Designing a minibinder against the strand edge of LptA

An exposed β-strand edge poses a double chemical problem: its backbone needs hydrogen-bond partners, while the greasy side chains beside it need cover from water. Here the edge belongs to the lipopolysaccharide export system protein LptA from Aquabacterium.

Target sequence: MVWLAGALLVHSVALADKSDRAQPVVFAADAARVDEAKRVNILTGNVELTKGTMLIRAERVEVRQNPDGTQTATATGGRGGRSYFKQKREGMDEVIEGEAEKIVYEGRDDTVNFTTRAEMRRLTAGAKTDEVNGQAIRYDNKSAVYQVMGAPSDGGKPAGRVKGVITPRASEPAAATTGTGAGR

Starting binder, 93 residues: SEIDVDFDALDLMTLAIRAIAAARSPDGEPPDDSVGGSLSFTLSPGPHTAEELARQIAAQLPDASPEQRQRVVDRFVRLAERRRERREREARQ

This is the structural model for those sequences.
Amino acid sequence: MVWLAGALLVHSVALADKSDRAQPVVFAADAARVDEAKRVNILTGNVELTKGTMLIRAERVEVRQNPDGTQTATATGGRGGRSYFKQKREGMDEVIEGEAEKIVYEGRDDTVNFTTRAEMRRLTAGAKTDEVNGQAIRYDNKSAVYQVMGAPSDGGKPAGRVKGVITPRASEPAAATTGTGAGR
Amino acid sequence: SEIDVDFDALDLMTLAIRAIAAARSPDGEPPDDSVGGSLSFTLSPGPHTAEELARQIAAQLPDASPEQRQRVVDRFVRLAERRRERREREARQ
């Protein structure tokens, strides 16, 4: 089985430190500024910020040092007026991603808050298993539980209570080949 | 003689932004807290000397002259030293 042998060549296992602290910090923006008095770094314009498994894309990201030494990252704007967030859960093949007009990562309690036109998806082994939307979504990384407020159709509980919900497989309906033939 | 540093991600970003801003405006003196133009950085974690980190940052500046790169290195090291001294002073109080 090639996979077992091939997996040993992925040096990420040999270099794996489970914390985002050990991962490269990558940031890109059209402009950056430091406000030392407020202890804030401000990135503007086509912002991409990556630390470990966390990725943020936005028009503007503010990164603030909290008094307890943790950080808060606030993202606003972007494609369609919404910022984008993605993060993989440690030790699992699970990815959380979402969009909202404002996204706040709070390092103190390891939570992510999506506010205004908020959408969030959970993917397990590459397949979308949960999808929720609402006015606000709070995701707790420690417990993998989320809360939805102002959800349009179901009062804040639709996908949070249905952990095994399988969204349609989508772009591959009946044809063993592409169900997306041109003109369909 | 080398200074070992163990920066978290925010500290690395702060120092990189300030070092680049200062190196791009050596005499005229605009605010040394901002940088215009596209920028992209990858900073490896782990213990490094401040000089090693500074050279990583400087190497990622595609349009910088050798003189600008050296100014980034020099200013990053100086900023890192000042940050270390400030932390030591605060730790004694």

The binder's stretch from D33 to L43 pairs with the target backbone from V25 to V34, and its first helix lies against the adjoining side chains. Every structure and effect described here is computed, not measured. Each round makes substitutions in the working design, meaning the best one so far.

1. From what the model says, I17V with F41Y likely diminishes binding. Binder I17, on the helix, rests against target A32, R33 and V34, while binder F41 pairs with target F27 and leans on it. The variant has no reliable pose. A shorter side chain or an added hydroxyl could spoil the fit, but their effects can't be separated. Both are dropped.

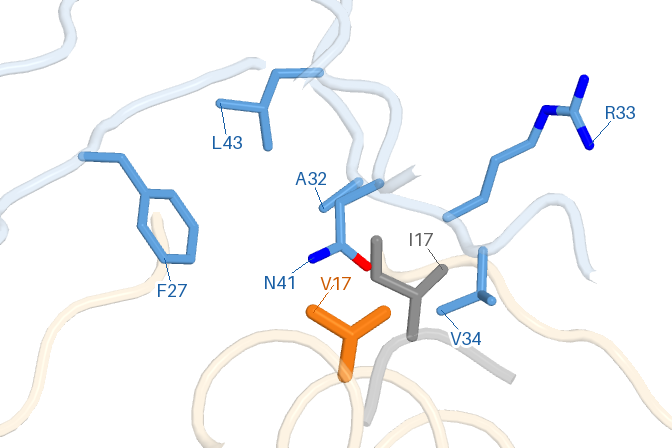
I17V near target A32, R33 and V34, with the old side chain gray, the new one orange and target residues blue. The close-ups each come from a single predicted structure, whose polar contacts are dashed; the text counts only contacts that most of the models share.

2. Next up is G37K. Predicted call: no real change in binding. The binder's loop glycine makes a backbone hydrogen bond with target D30, which lysine only grazes despite its opposite charge. The pose shifts: binder D33 loses its backbone bond to target V34, and binder V35 settles against target A32. Glycine stays.

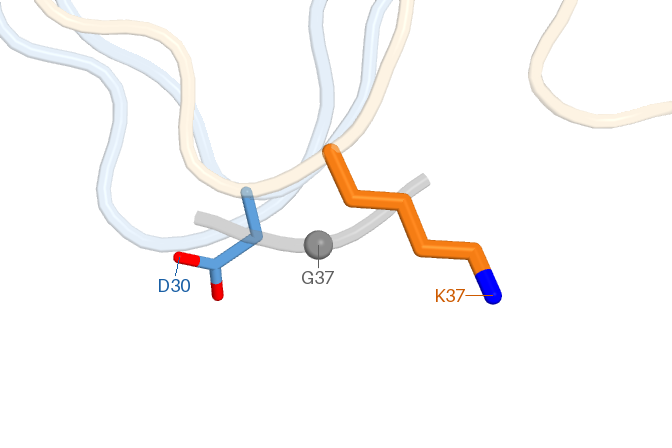
G37K beside target D30.

3. With D8N on the binder, predicted affinity roughly matches the working design. Aspartate and asparagine at this loop position both just brush target Q65 and Q71, so the charge probably matters little. D8 is retained.

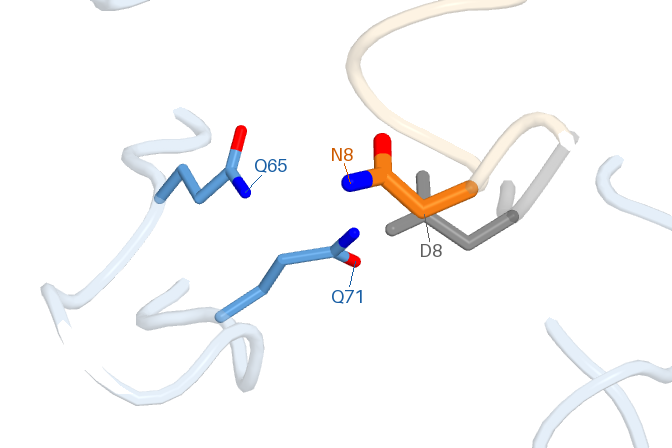
D8N with target Q65 and Q71.

4. The model suggests that D8T with R18F weakens binding. Binder D8 is peripheral, but R18 on the helix lies against target V34 and forms a salt bridge with target E36. Phenylalanine cannot supply that charge pairing, a plausible cause, though the paired change yields no trustworthy pose to check. Neither is kept.

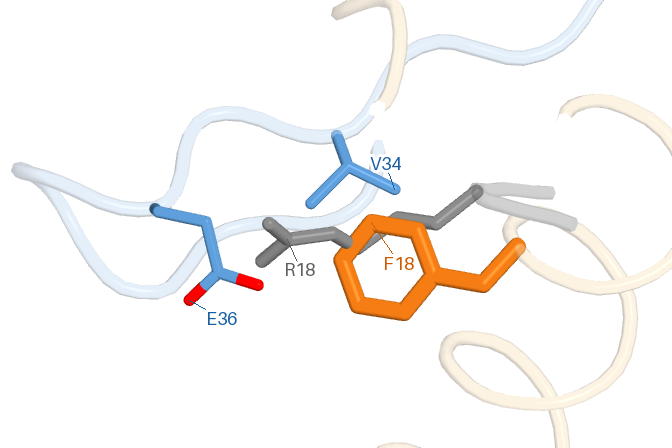
R18F with target V34 and E36.

5. This round looks at S40N. Predicted call: enhances binding. The binder's strand serine lightly touches target F27 and A28, and asparagine adds only a glancing contact with target V26. Elsewhere, binder L43 gains contact with target F27 while binder P45 leaves target P24. The direct contacts don't explain the gain, which may come from how the strand sits. S40N joins the working design.

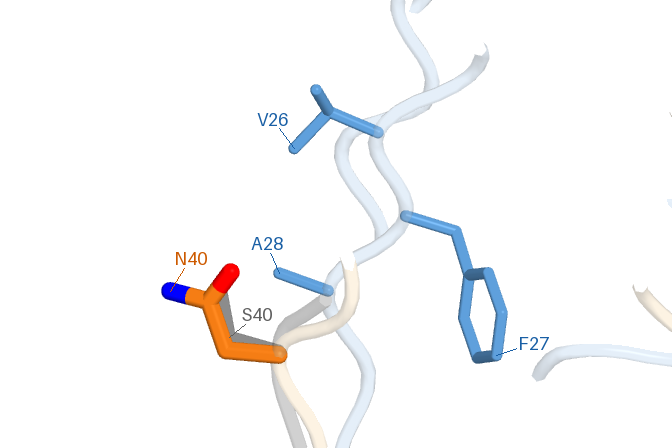
S40N alongside target V26, F27 and A28.

6. With L10Y and F41L on the binder, predicted affinity rises above the working design. On the helix, leucine 10 contacts target N41, V63, Q65 and Q71. Tyrosine gives up V63, which binder M13 picks up, and reaches target R39 and V40. Binder L41 preserves the backbone bond and packing with target F27. A larger ring with a polar tip may suit this fairly polar patch, but neither substitution is isolated. Both carry forward.

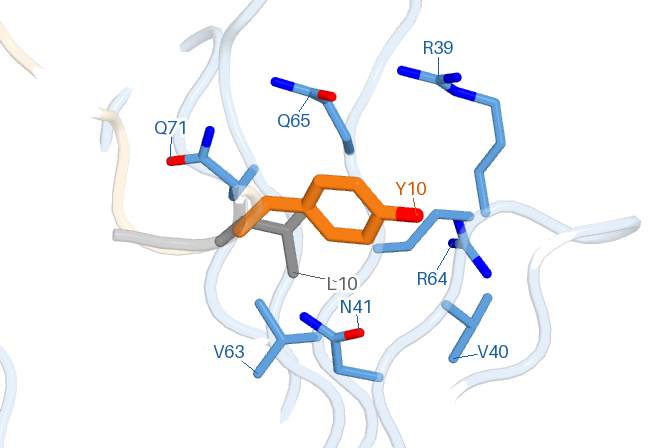
L10Y among target R39, V40, N41, V63, Q65 and Q71.

7. Going by the model, D11H likely has no effect on binding. The aspartate on the binder's helix has no consistent partner, and histidine reaches target Q65. That added contact apparently buys little, so D11 stays.

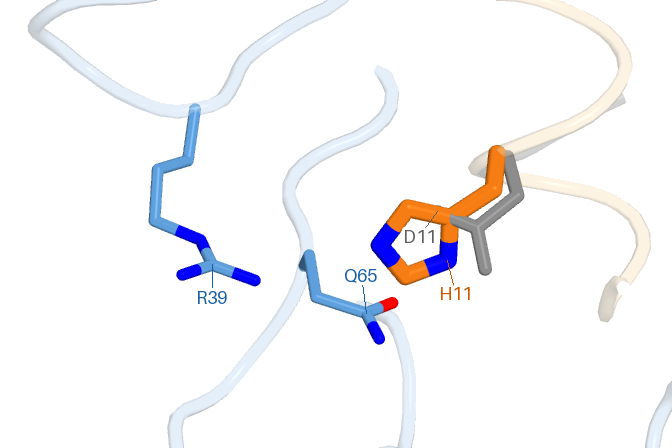
D11H near target R39 and Q65.

8. Now for I17A. Predicted call: greatly reduces binding. Binder I17 fits against target A32, R33, V34 and N41, whereas alanine hardly reaches V34. Binder T14 and S34 also lose their packing against target V34 and R33, respectively. A methyl group probably leaves this space underfilled, and new contacts from binder L12 and V35 don't compensate. Isoleucine stays.

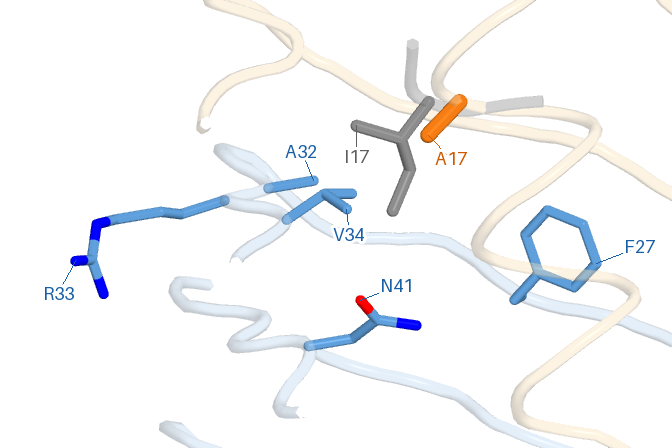
I17A facing target A32, R33, V34 and N41.

9. With D6L and L43A on the binder, predicted affinity falls far below the working design. Binder D6, in a loop, has a salt bridge to target R21, and leucine there finds no steady partner. On the binder's strand, A43 keeps the backbone bond to target V25 but loses leucine's contact with target F27. This round alone can't say which loss matters, and the pair is discarded.

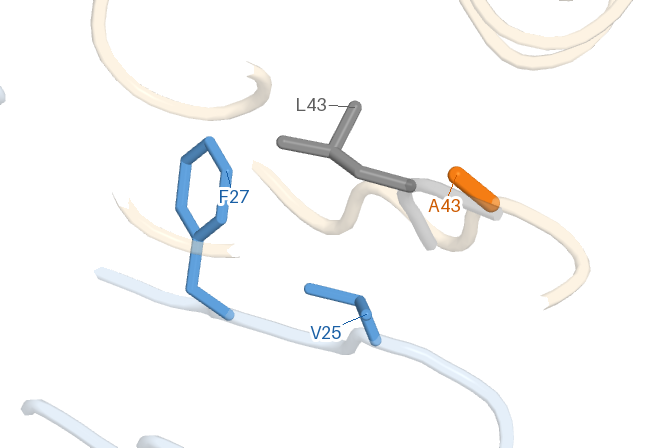
L43A with target V25 and F27.

10. From what the model says, D6L alone likely leaves binding unchanged. The salt bridge to target R21 disappears again, while binder R86 gains one with target E36. This points to L43A, alone or in combination, as the source of the previous drop, probably through lost cover over target F27. D6 is retained.

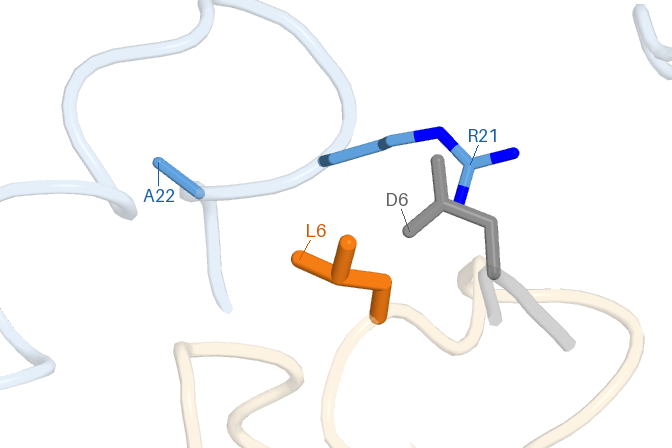
D6L near target R21 and A22.

11. The substitution here is A9Y. Predicted call: binding stays about level. Tyrosine on the binder's helix keeps alanine's contacts with target V25 and K51 and adds a hydrogen bond to K51. Losses elsewhere may offset it, including binder D6's salt bridge and binder M13's contact with target V25. Alanine stays.

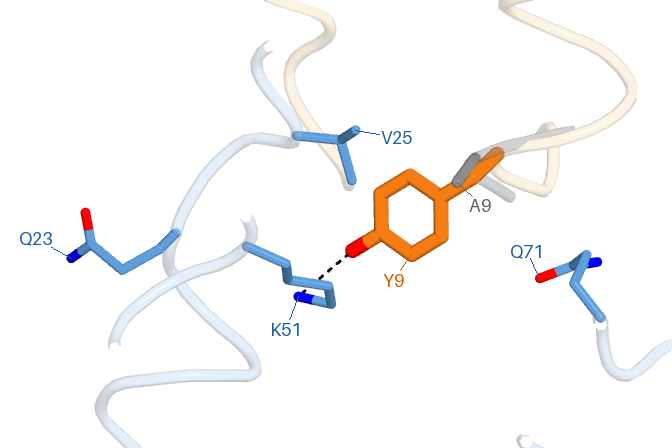
A9Y beside target V25 and K51.

12. With I17Q on the binder, modelled affinity decreases relative to the working design. Glutamine still touches target A32 and V34, and it hydrogen-bonds to target N41 and the backbone of target R33. Meanwhile, binder G37 loses its backbone bond to target D30. The new bonds probably don't repay the cost of burying an amide in place of a branched hydrocarbon. I17 remains.

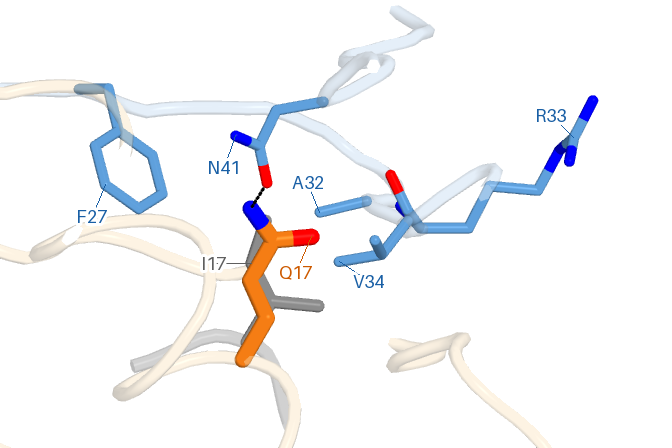
I17Q with target A32, R33, V34 and N41.

13. The model indicates that Y10L with M13H sharply diminishes binding. Binder Y10 spans the patch around target R39 and Q65, and binder M13 nestles among target V25, F27, N41, L43 and V63. No dependable pose emerges for the variant. Since earlier designs dock with leucine at position 10, suspicion falls on the rigid, polar histidine, though it isn't isolated. Both are dropped.

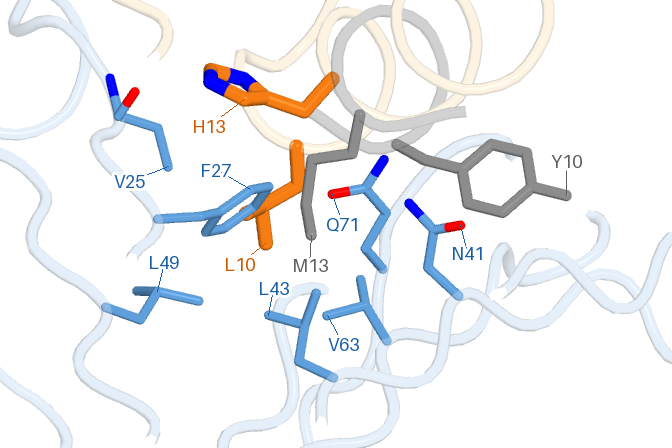
Y10L and M13H near target F27, N41, L43, V63 and Q71.

14. On to M13R. Predicted call: reduces binding. Arginine keeps methionine's contacts with target F27 and V63 and hydrogen-bonds to target N41, but lets go of target V25 and L43. Binder Y10 also loses its backbone bond to target N41. The long stem may partly mimic methionine while the charge suits this largely nonpolar pocket poorly. M13 stays.

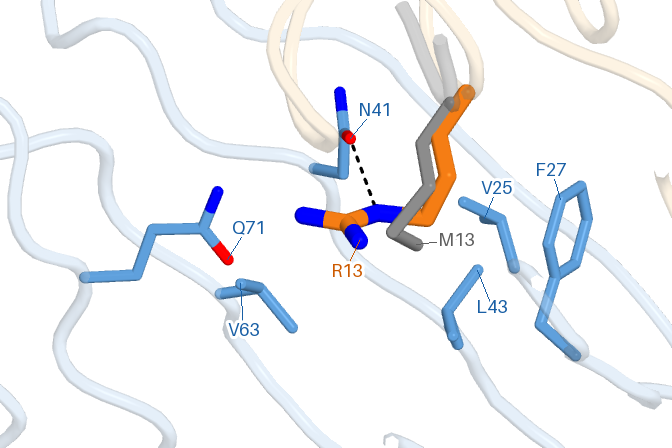
M13R among target V25, F27, N41, L43 and V63.

15. With S38Y on the binder, predicted affinity increases over the working design. The loop serine only skims target A29 and D30, while tyrosine lies against target A28. That small alanine plausibly leaves room for a ring to cover surface that serine cannot reach. S38Y carries forward.

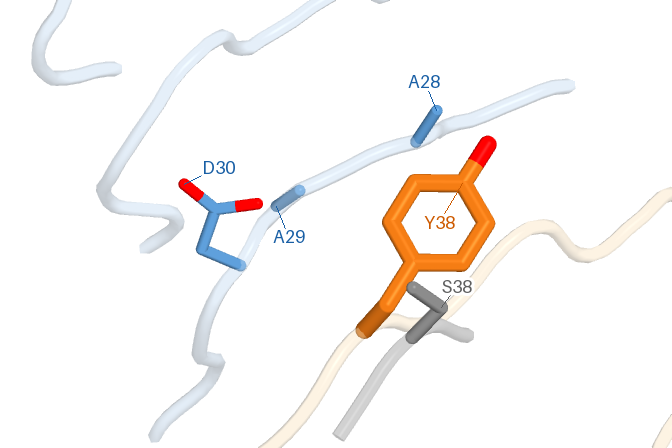
S38Y alongside target A28, A29 and D30.

16. According to the model, I17N with V35P likely weakens binding severely. Binder I17 covers target A32, R33 and V34, and binder V35 pairs with the backbone of target A32. The variant has no convincing pose. Asparagine puts a polar group in a greasy spot, and proline lacks the backbone NH used in strand pairing, so either could be responsible. Neither is kept.

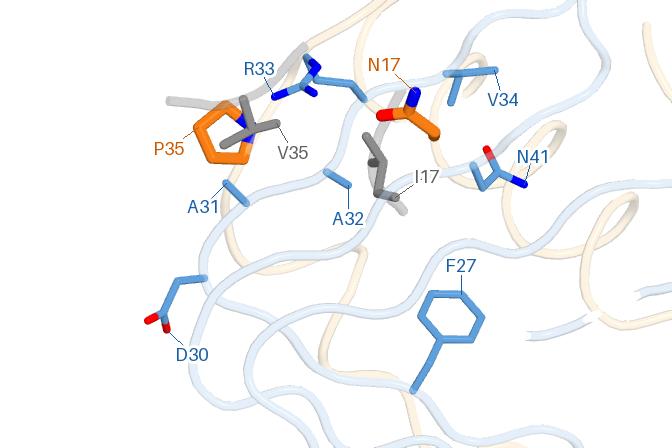
I17N and V35P near target A31, A32, R33 and V34.

17. This round takes M13G. Predicted call: greatly reduces binding. Binder M13 contacts target F27, N41, L43 and V63, while glycine retains only faint contact with F27 and N41. Removing the side chain probably empties the pocket and may also loosen the helix. Methionine stays.

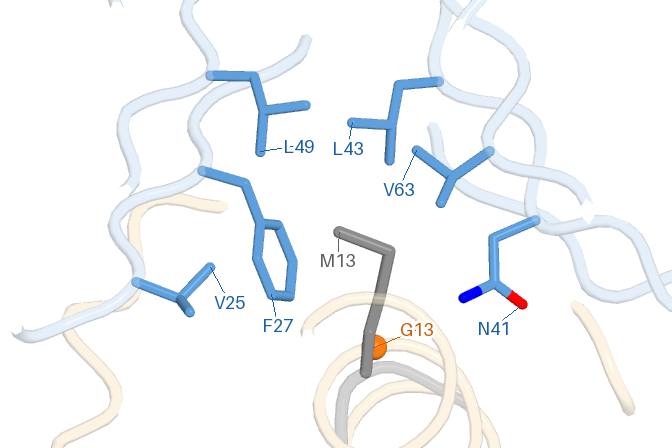
M13G facing target F27, N41, L43 and V63.

The best design overall carries L10Y, S38Y, S40N and F41L. It is predicted to bind far better than the start, and its interface is modelled with confidence.

Final sequence: SEIDVDFDAYDLMTLAIRAIAAARSPDGEPPDDSVGGYLNLTLSPGPHTAEELARQIAAQLPDASPEQRQRVVDRFVRLAERRRERREREARQ

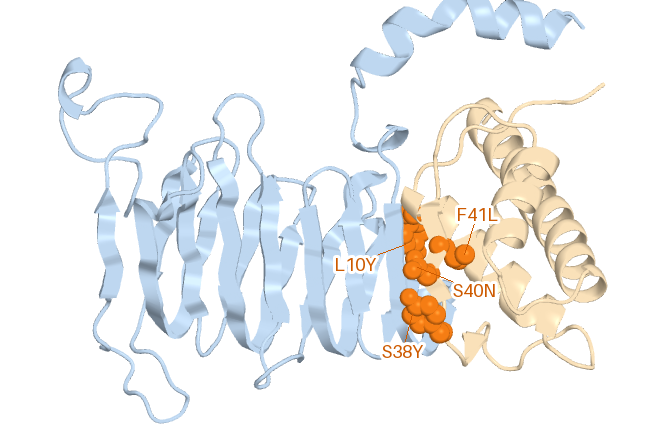
The final complex, with the target pale blue, the binder pale orange and side chains that differ from the start as orange spheres.

So what does this target want? The predictions favor a binder that pairs with the strand edge and fills the space beside it. Binder positions 33, 35, 37, 39, 41 and 43 supply the backbone hydrogen bonds. On the helix, position 13 favors a long, flexible, nonpolar side chain against target F27, L43 and V63, and position 17 a branched hydrophobe such as isoleucine against target A32 and V34. Leucines at binder 41 and 43 cover target F27.

Around that core, the predictions favor tyrosine at binder 38 and, for less clear reasons, asparagine at 40. Binder Y10, which in the final model hydrogen-bonds to the backbone of target R39 and V40, is supported only together with L41. The case for keeping binder R18 opposite target E36 also rests on a paired substitution.

The predictions argue against small or polar residues at binder 13 and 17 and, less directly, against trimming position 43 or putting proline in the paired strand. The single substitutions at binder 6, 8, 9, 11 and 37 leave expected binding about the same, even when they add a contact.